Nanobody substitutions against ComA operon protein 2

A phenylalanine on one strand of ComA operon protein 2, from Actinomycetota, lies beneath all three CDR loops of the starting nanobody, with an arginine and a serine-bearing loop nearby. Every structure here is modelled, so read each effect on binding as a prediction rather than a measurement.

Target sequence: MEIDPKNFPRDGFLELLGVEVIDLTPERCEVRLEINDTHHQPYGIVHGGVYCTLAESAASVGAVMAIGGKPAVGMSNHTDFLRSMREGTITAVATPIHVGRSSQLWEVDMTDQEGRKVAQSKVRLFNLPDGVAD

Starting nanobody: EVQLVESGGGVVQPGGSLRLSCAASGSTVSTNVMAWYRQAPGKQRELVALILPDGRIISADSVKGRFTISRVNAKDTVYLQMNSLRPEDTALYYCYMLKVVGYEEYEYWGQGTLVTVSS

The two are predicted to dock like this:
Amino acid sequence: MEIDPKNFPRDGFLELLGVEVIDLTPERCEVRLEINDTHHQPYGIVHGGVYCTLAESAASVGAVMAIGGKPAVGMSNHTDFLRSMREGTITAVATPIHVGRSSQLWEVDMTDQEGRKVAQSKVRLFNLPDGVAD
Amino acid sequence: EVQLVESGGGVVQPGGSLRLSCAASGSTVSTNVMAWYRQAPGKQRELVALILPDGRIISADSVKGRFTISRVNAKDTVYLQMNSLRPEDTALYYCYMLKVVGYEEYEYWGQGTLVTVSS
Repeated sequence: MEIDPKNFPRDGFLELLGVEVIDLTPERCEVRLEINDTHHQPYGIVHGGVYCTLAESAASVGAVMAIGGKPAVGMSNHTDFLRSMREGTITAVATPIHVGRSSQLWEVDMTDQEGRKVAQSKVRLFNLPDGVAD
Repeated sequence: EVQLVESGGGVVQPGGSLRLSCAASGSTVSTNVMAWYRQAPGKQRELVALILPDGRIISADSVKGRFTISRVNAKDTVYLQMNSLRPEDTALYYCYMLKVVGYEEYEYWGQGTLVTVSS
């Protein structure tokens, strides 16, 4: 089953940051962010937390799709910052490394508008059992 | 080798309370997903409550507001406080640990402790 990206629900934090879902399948989630002043740390480069948020968002959305729309929750997020940015567009692409019965591991590659790698993440999630409300 | 040992089960009247304990050895409770499951006679095992390494708690709708999972990391012990018990809470209660190392998932279960809620 594929979920239409135009009808994908967005939480308030993703809306506040301006994160857009570009492509979504069980094997790939692509999100994009156009950088503005709200994304900057005090010295004018993109705050590291922005990359962490993109990674968490892309991996979490992908993880839910990978298990048929059932809920999964984040367990850890490890993000390496590889190249700083001040302006432009960040594209984050999440792909699964492992989709297990109880957990998932996703890799998120983040690039700037010229395709240069700016960050890379591993995001681990726990698959919630049936019948559990968060 | 990881071992989980439950205790604290027993017989209580409806409306009563019990506290279950799960002592872990061979691994730590703070770095793993810890949970309580239960299985009533003739039914499938179901999740009651879980606690994630970062401390977030998720509980089944049927026990929300009545049961609370907690842990004491220094003792490697997880608890389930059960209040306002009902006859339908009668079940064998199991402690559960999910440990993930790299790409490998390791699930551990205790032997279970019986809770009987009888009028």

Residues are numbered sequentially along each chain, without an antibody numbering scheme. Substitutions are always in the binder, and the target's residues are marked as such.

Design 1. V33I in CDR1 and L50E in CDR2 change residues that both rest against target F126. Computed binding goes down, and the starting sequence remains the running best. The model cannot place the variant reliably. A charge beside an aromatic ring is a plausible cost, though the bulkier isoleucine may contribute.

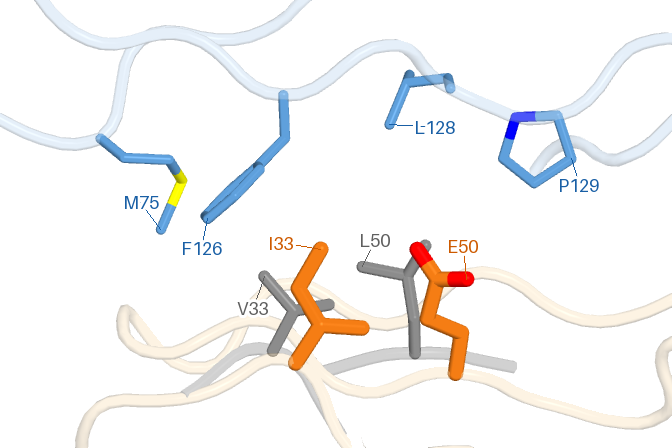
V33I and L50E near target M75, F126, L128 and P129, with old side chains gray, new ones orange and target residues blue. Here and below, any dashes link polar atoms that lie close in one sampled model; the discussion ignores those that don't recur across predictions.

Design 2. L52I alters a CDR2 contact with target F126. E105L replaces a CDR3 glutamate that lies against target G100 and hydrogen-bonds to target S102 and S103. The pair scores below the running best and is dropped. No dependable pose emerges, perhaps because leucine's side chain cannot accept the loop's hydrogen bonds.

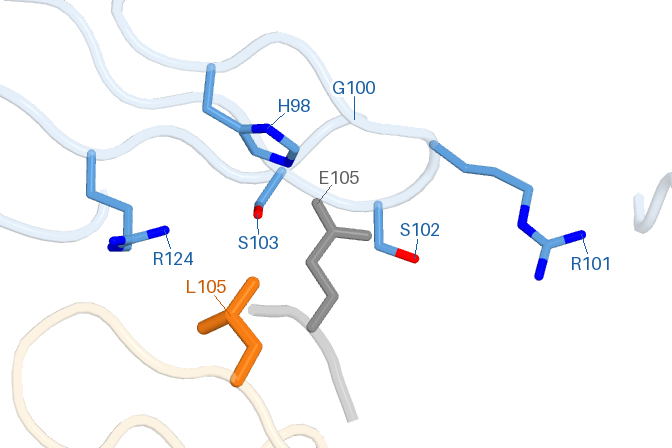
E105L beside target H98, G100, R101, S102, S103 and R124.

Design 3. Y96F, V100R, G102S and Y103N all fall in CDR3. Y96 grazes target S102, V100 leans on target R124, the G102 backbone hydrogen-bonds to that arginine, and Y103 covers target I97 and L105. This set comes out behind in the prediction and is discarded. Its placement is uncertain, but an arginine facing target R124 could bring both repulsion and crowding.

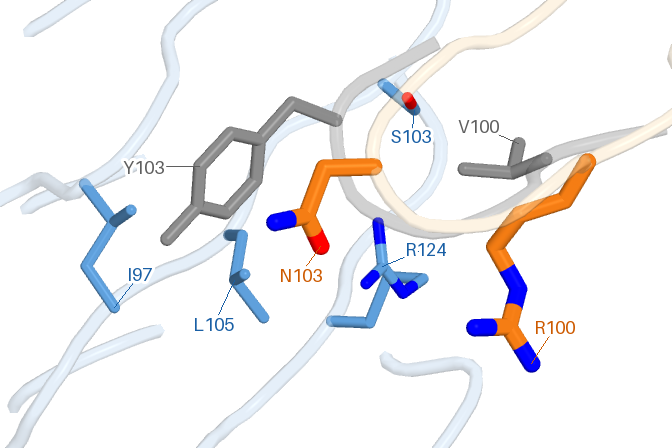
Y103N and V100R with target I97, S103, L105 and R124.

Design 4. V100A trims the contact with target R124, while Y103E replaces the ring over target I97 and L105 with an acid. The modelled interface improves, making this the running best. A100 still meets target R124, E103 keeps target I97 but loses target L105, and E105 gains a hydrogen bond to the backbone of target R101. Less bulk may let CDR3 settle closer, and negative charge may suit the nearby arginines, though neither substitution is tested alone.

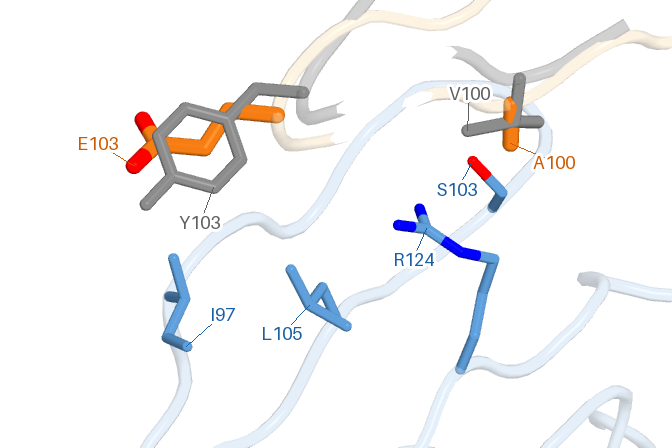
Y103E and V100A near target I97, S103, L105 and R124.

Design 5. V33R, L50G, I58A and A100L span all three CDRs. V33 now touches target M75 and F126, L50 target F126, I58 target L128 and V132, and A100 target R124. Predicted affinity is much lower, so design 4 stays. With no trustworthy pose, one can only infer that stripping hydrophobic side chains while adding charge and bulk elsewhere spoils the fit.

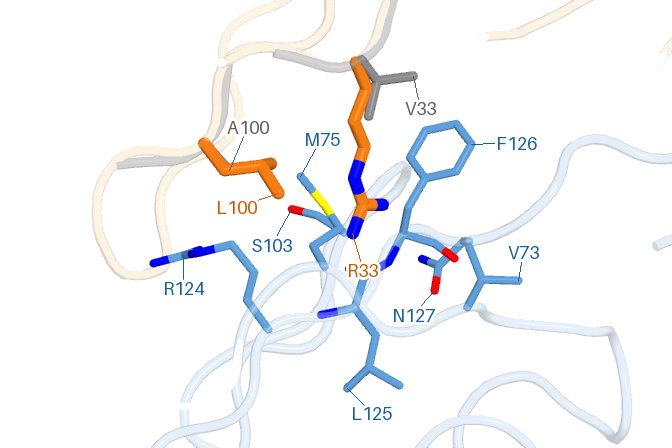
V33R and A100L, laid onto the earlier design's pose, near target V73, M75, R124 and F126.

Design 6. L98I reshapes a CDR3 leucine lying against target S102 and F126, and E105D shortens the acid bonded to the target's R101–S103 loop. Computed binding goes down and neither is kept. The binding mode is unresolved. Both look conservative, but aspartate may fall short of the loop, and isoleucine branches closer to the backbone.

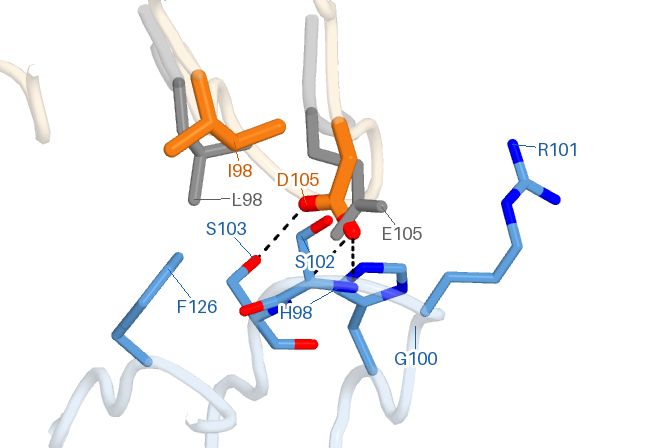
E105D and L98I with target H98, G100, R101, S102, S103 and F126.

Design 7. V29I in CDR1 and K99E in CDR3 affect residues without stable target contacts. With them come V33P, over target M75 and F126, and I58W, in CDR2 against target L128 and V132. The combination scores above design 4 and becomes the running best. P33 preserves both contacts, W58 rests on target V132, and L50 now reaches that valine as framework residue L47 leaves it. Binder R56 trades a hydrogen bond to the target G74 backbone for a salt bridge with target D134. Proline may stiffen CDR1 and tryptophan may cover the target's tail better, but the credit belongs to the group.

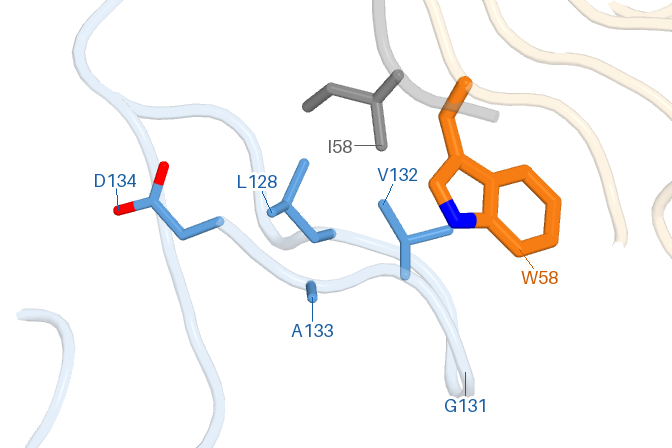
I58W beside target L128, G131, V132, A133 and D134.

Design 8. E105D again shortens the loop-binding acid, now with E107Y, which replaces a CDR3 glutamate that forms a salt bridge with target R101 and a hydrogen bond with target S102. The modelled interface deteriorates sharply, leaving design 7 in place. The variant finds no convincing position, possibly because both polar attachments to this loop are disturbed together.

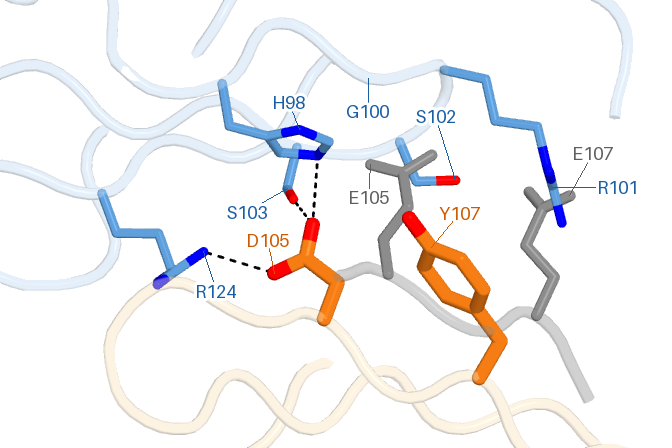
E105D and E107Y near target H98, R101, S102, S103 and R124.

Design 9. L52H puts a polar ring where leucine meets target F126, and E105D accompanies it at the target's serine loop. The pair lands far behind in the prediction and is set aside, with its docking unclear. Every design carrying D105 has lost, suggesting that glutamate's reach matters, although each had a second substitution.

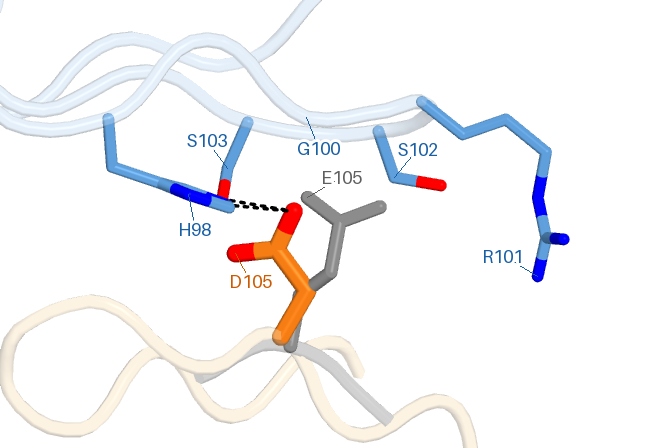
E105D with target H98, G100, R101, S102 and S103.

Design 10. W58T removes the large ring on target V132, and V101D acidifies a CDR3 residue that only brushes target R124. Predicted affinity is far lower, and design 7 holds. T58 makes no lasting contact, while D101 remains marginal to the arginine. Binder L52 picks up target V73, but L50 loses target V132 and R56 loses its salt bridge. A weaker hold on the target's tail is the likely cost.

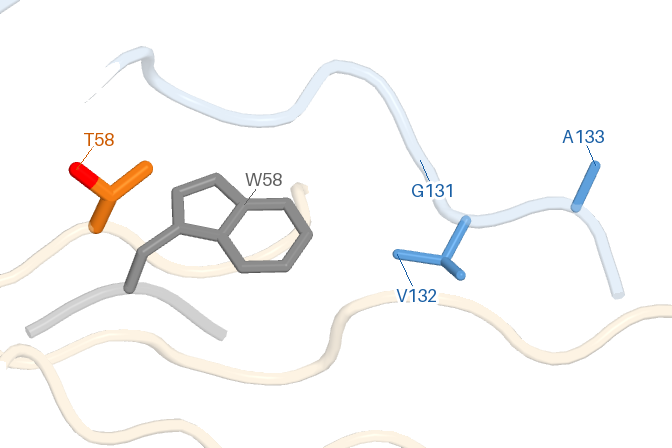
W58T beside target G131, V132 and A133.

Design 11. R56D reverses a CDR2 charge that touches target V73 and pairs with target D134. In CDR3, L98K alters the contact with target S102 and F126, A100Y the one with target R124, and E103T a residue touching target I97 and bonded through its backbone to target H98. Computed binding falls steeply, so none is retained. No reliable complex is predicted. An acid facing an acid, a lysine on a hydrophobic patch and crowding at position 100 are all possible causes.

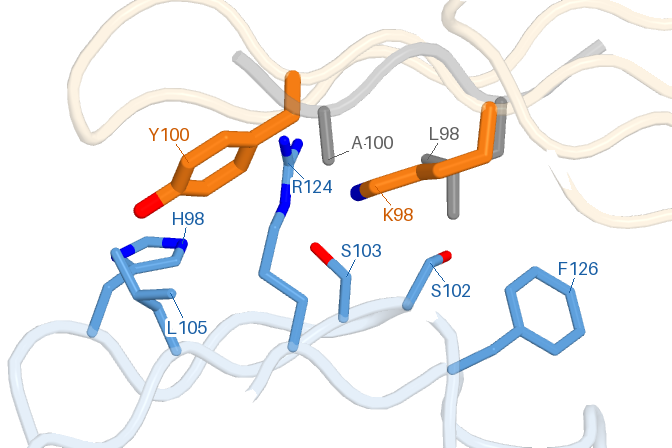
L98K and A100Y near target S102, S103, L105, R124 and F126.

Design 12. A100Q lengthens the side chain against target R124, and E107H replaces the salt-bridge partner of target R101. This scores well below the running best and is dropped. The pose is in doubt, but extra bulk and a lost charge pair could each hurt.

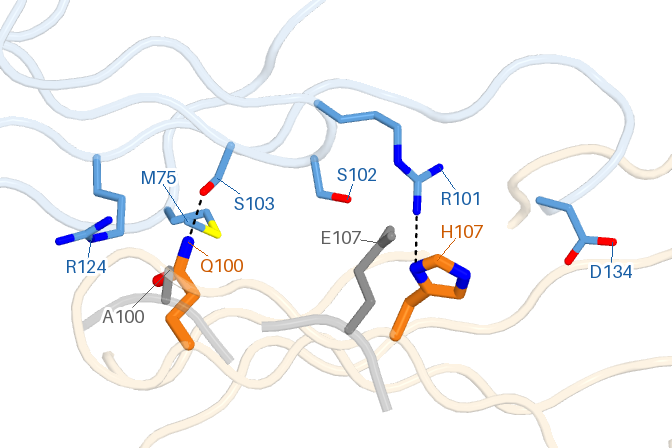
A100Q and E107H near target R101, S102, S103 and R124.

Design 13. L50F and L98W enlarge leucines on target F126, which also touch target V132 and S102 respectively. G102Y and E103N change residues whose backbones bond to target R124 and H98. The modelled interface deteriorates greatly, and design 7 stays. F50 meets target F126 and P129, W98 adds target S103, and Y102 keeps its bond while reaching target L105. However, N103 only skims the surface, R56 loses its salt bridge, and E105 no longer lies against target S102. These losses may outweigh the new packing, with no single substitution clearly responsible.

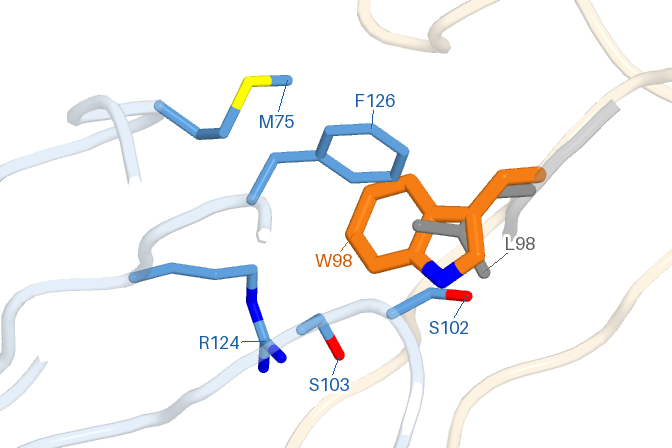
L98W with target M75, S102, S103, R124 and F126.

Design 14. L50S and L52I change the CDR2 leucines on target F126, R56K the partner of target D134, and E103K the acid beside target I97 and H98. Predicted affinity is much lower, and the set is discarded. The model settles on no clear arrangement. Serine probably gives up hydrophobic cover, and lysine at 103 brings positive charge near target R124.

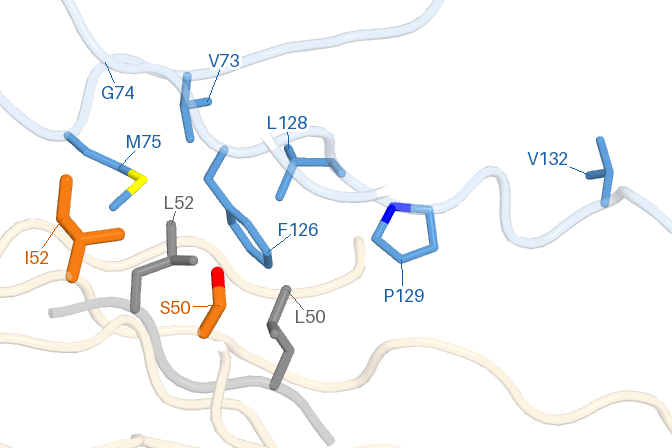
L50S and L52I near target V73, M75, F126, L128 and V132.

Design 15. I29V, P33V, A100V and E103Y restore starting residues. I29 has no regular contact, P33 sits on target M75 and F126, A100 on target R124, and E103 by target I97 and H98. The reversal comes out far behind in the prediction, so design 7 continues. Its pose is unreliable, and the result suggests that some of these positions contributed to the earlier gains.

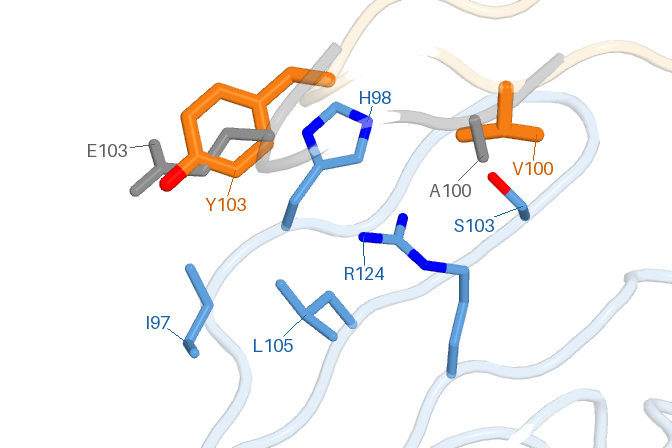
E103Y and A100V with target I97, H98, S103, L105 and R124.

Design 16. Y96I replaces the tyrosine grazing target S102, and L98W enlarges the leucine against target S102 and F126. Computed binding goes up substantially, giving a new running best. I96 has no persistent target contact, while W98 keeps both partners and extends to target P129. Binder E103 now presses on target H98, although L50 leaves target F126 and E107 loses its bond to target S102. W98 also appeared in design 13, so its value seems to depend on context. Smaller neighbors at 50 and 96 may leave room for the ring.

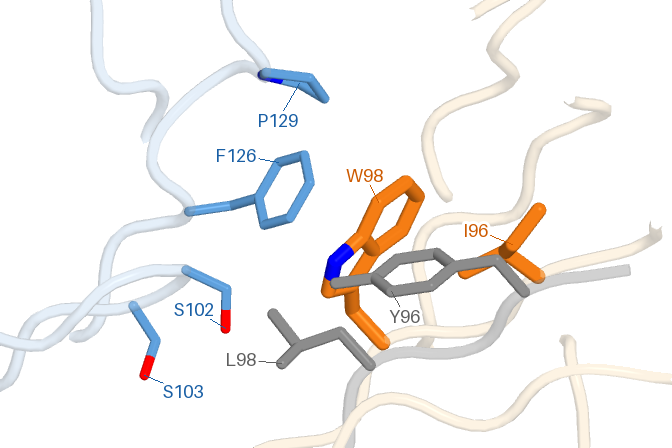
L98W and Y96I beside target S102, S103, F126 and P129.

Design 16 is the best overall, with a confidently modelled interface and predicted affinity far above the start. It carries V29I, V33P, I58W, Y96I, L98W, K99E, V100A and Y103E.

Final nanobody: EVQLVESGGGVVQPGGSLRLSCAASGSTISTNPMAWYRQAPGKQRELVALILPDGRIWSADSVKGRFTISRVNAKDTVYLQMNSLRPEDTALYYCIMWEAVGEEEYEYWGQGTLVTVSS

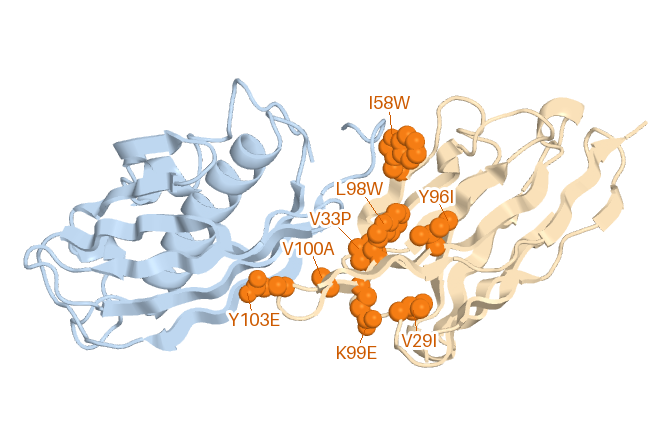
The whole final complex, with the target pale blue, the binder pale orange and side chains that differ from the start as orange spheres.

The predictions favor hydrophobic cover for target F126, supplied by binder P33, L52 and W98, with P33 and P53 on target M75. Binder L47 and W98 meet target P129, while L50 and W58 hold target V132. At the target's H98–S103 stretch, they favor a full-length glutamate at binder position 105 for hydrogen bonding, with E103 against target I97 and H98. Beside target R124, they favor a small residue at binder position 100 and a backbone hydrogen bond from G102.

They disfavor charged or polar side chains over target F126, small residues at binder position 58, bulk at 100, and shortening E105 or replacing E107. Because every substitution comes with others, these preferences are inferences about combinations.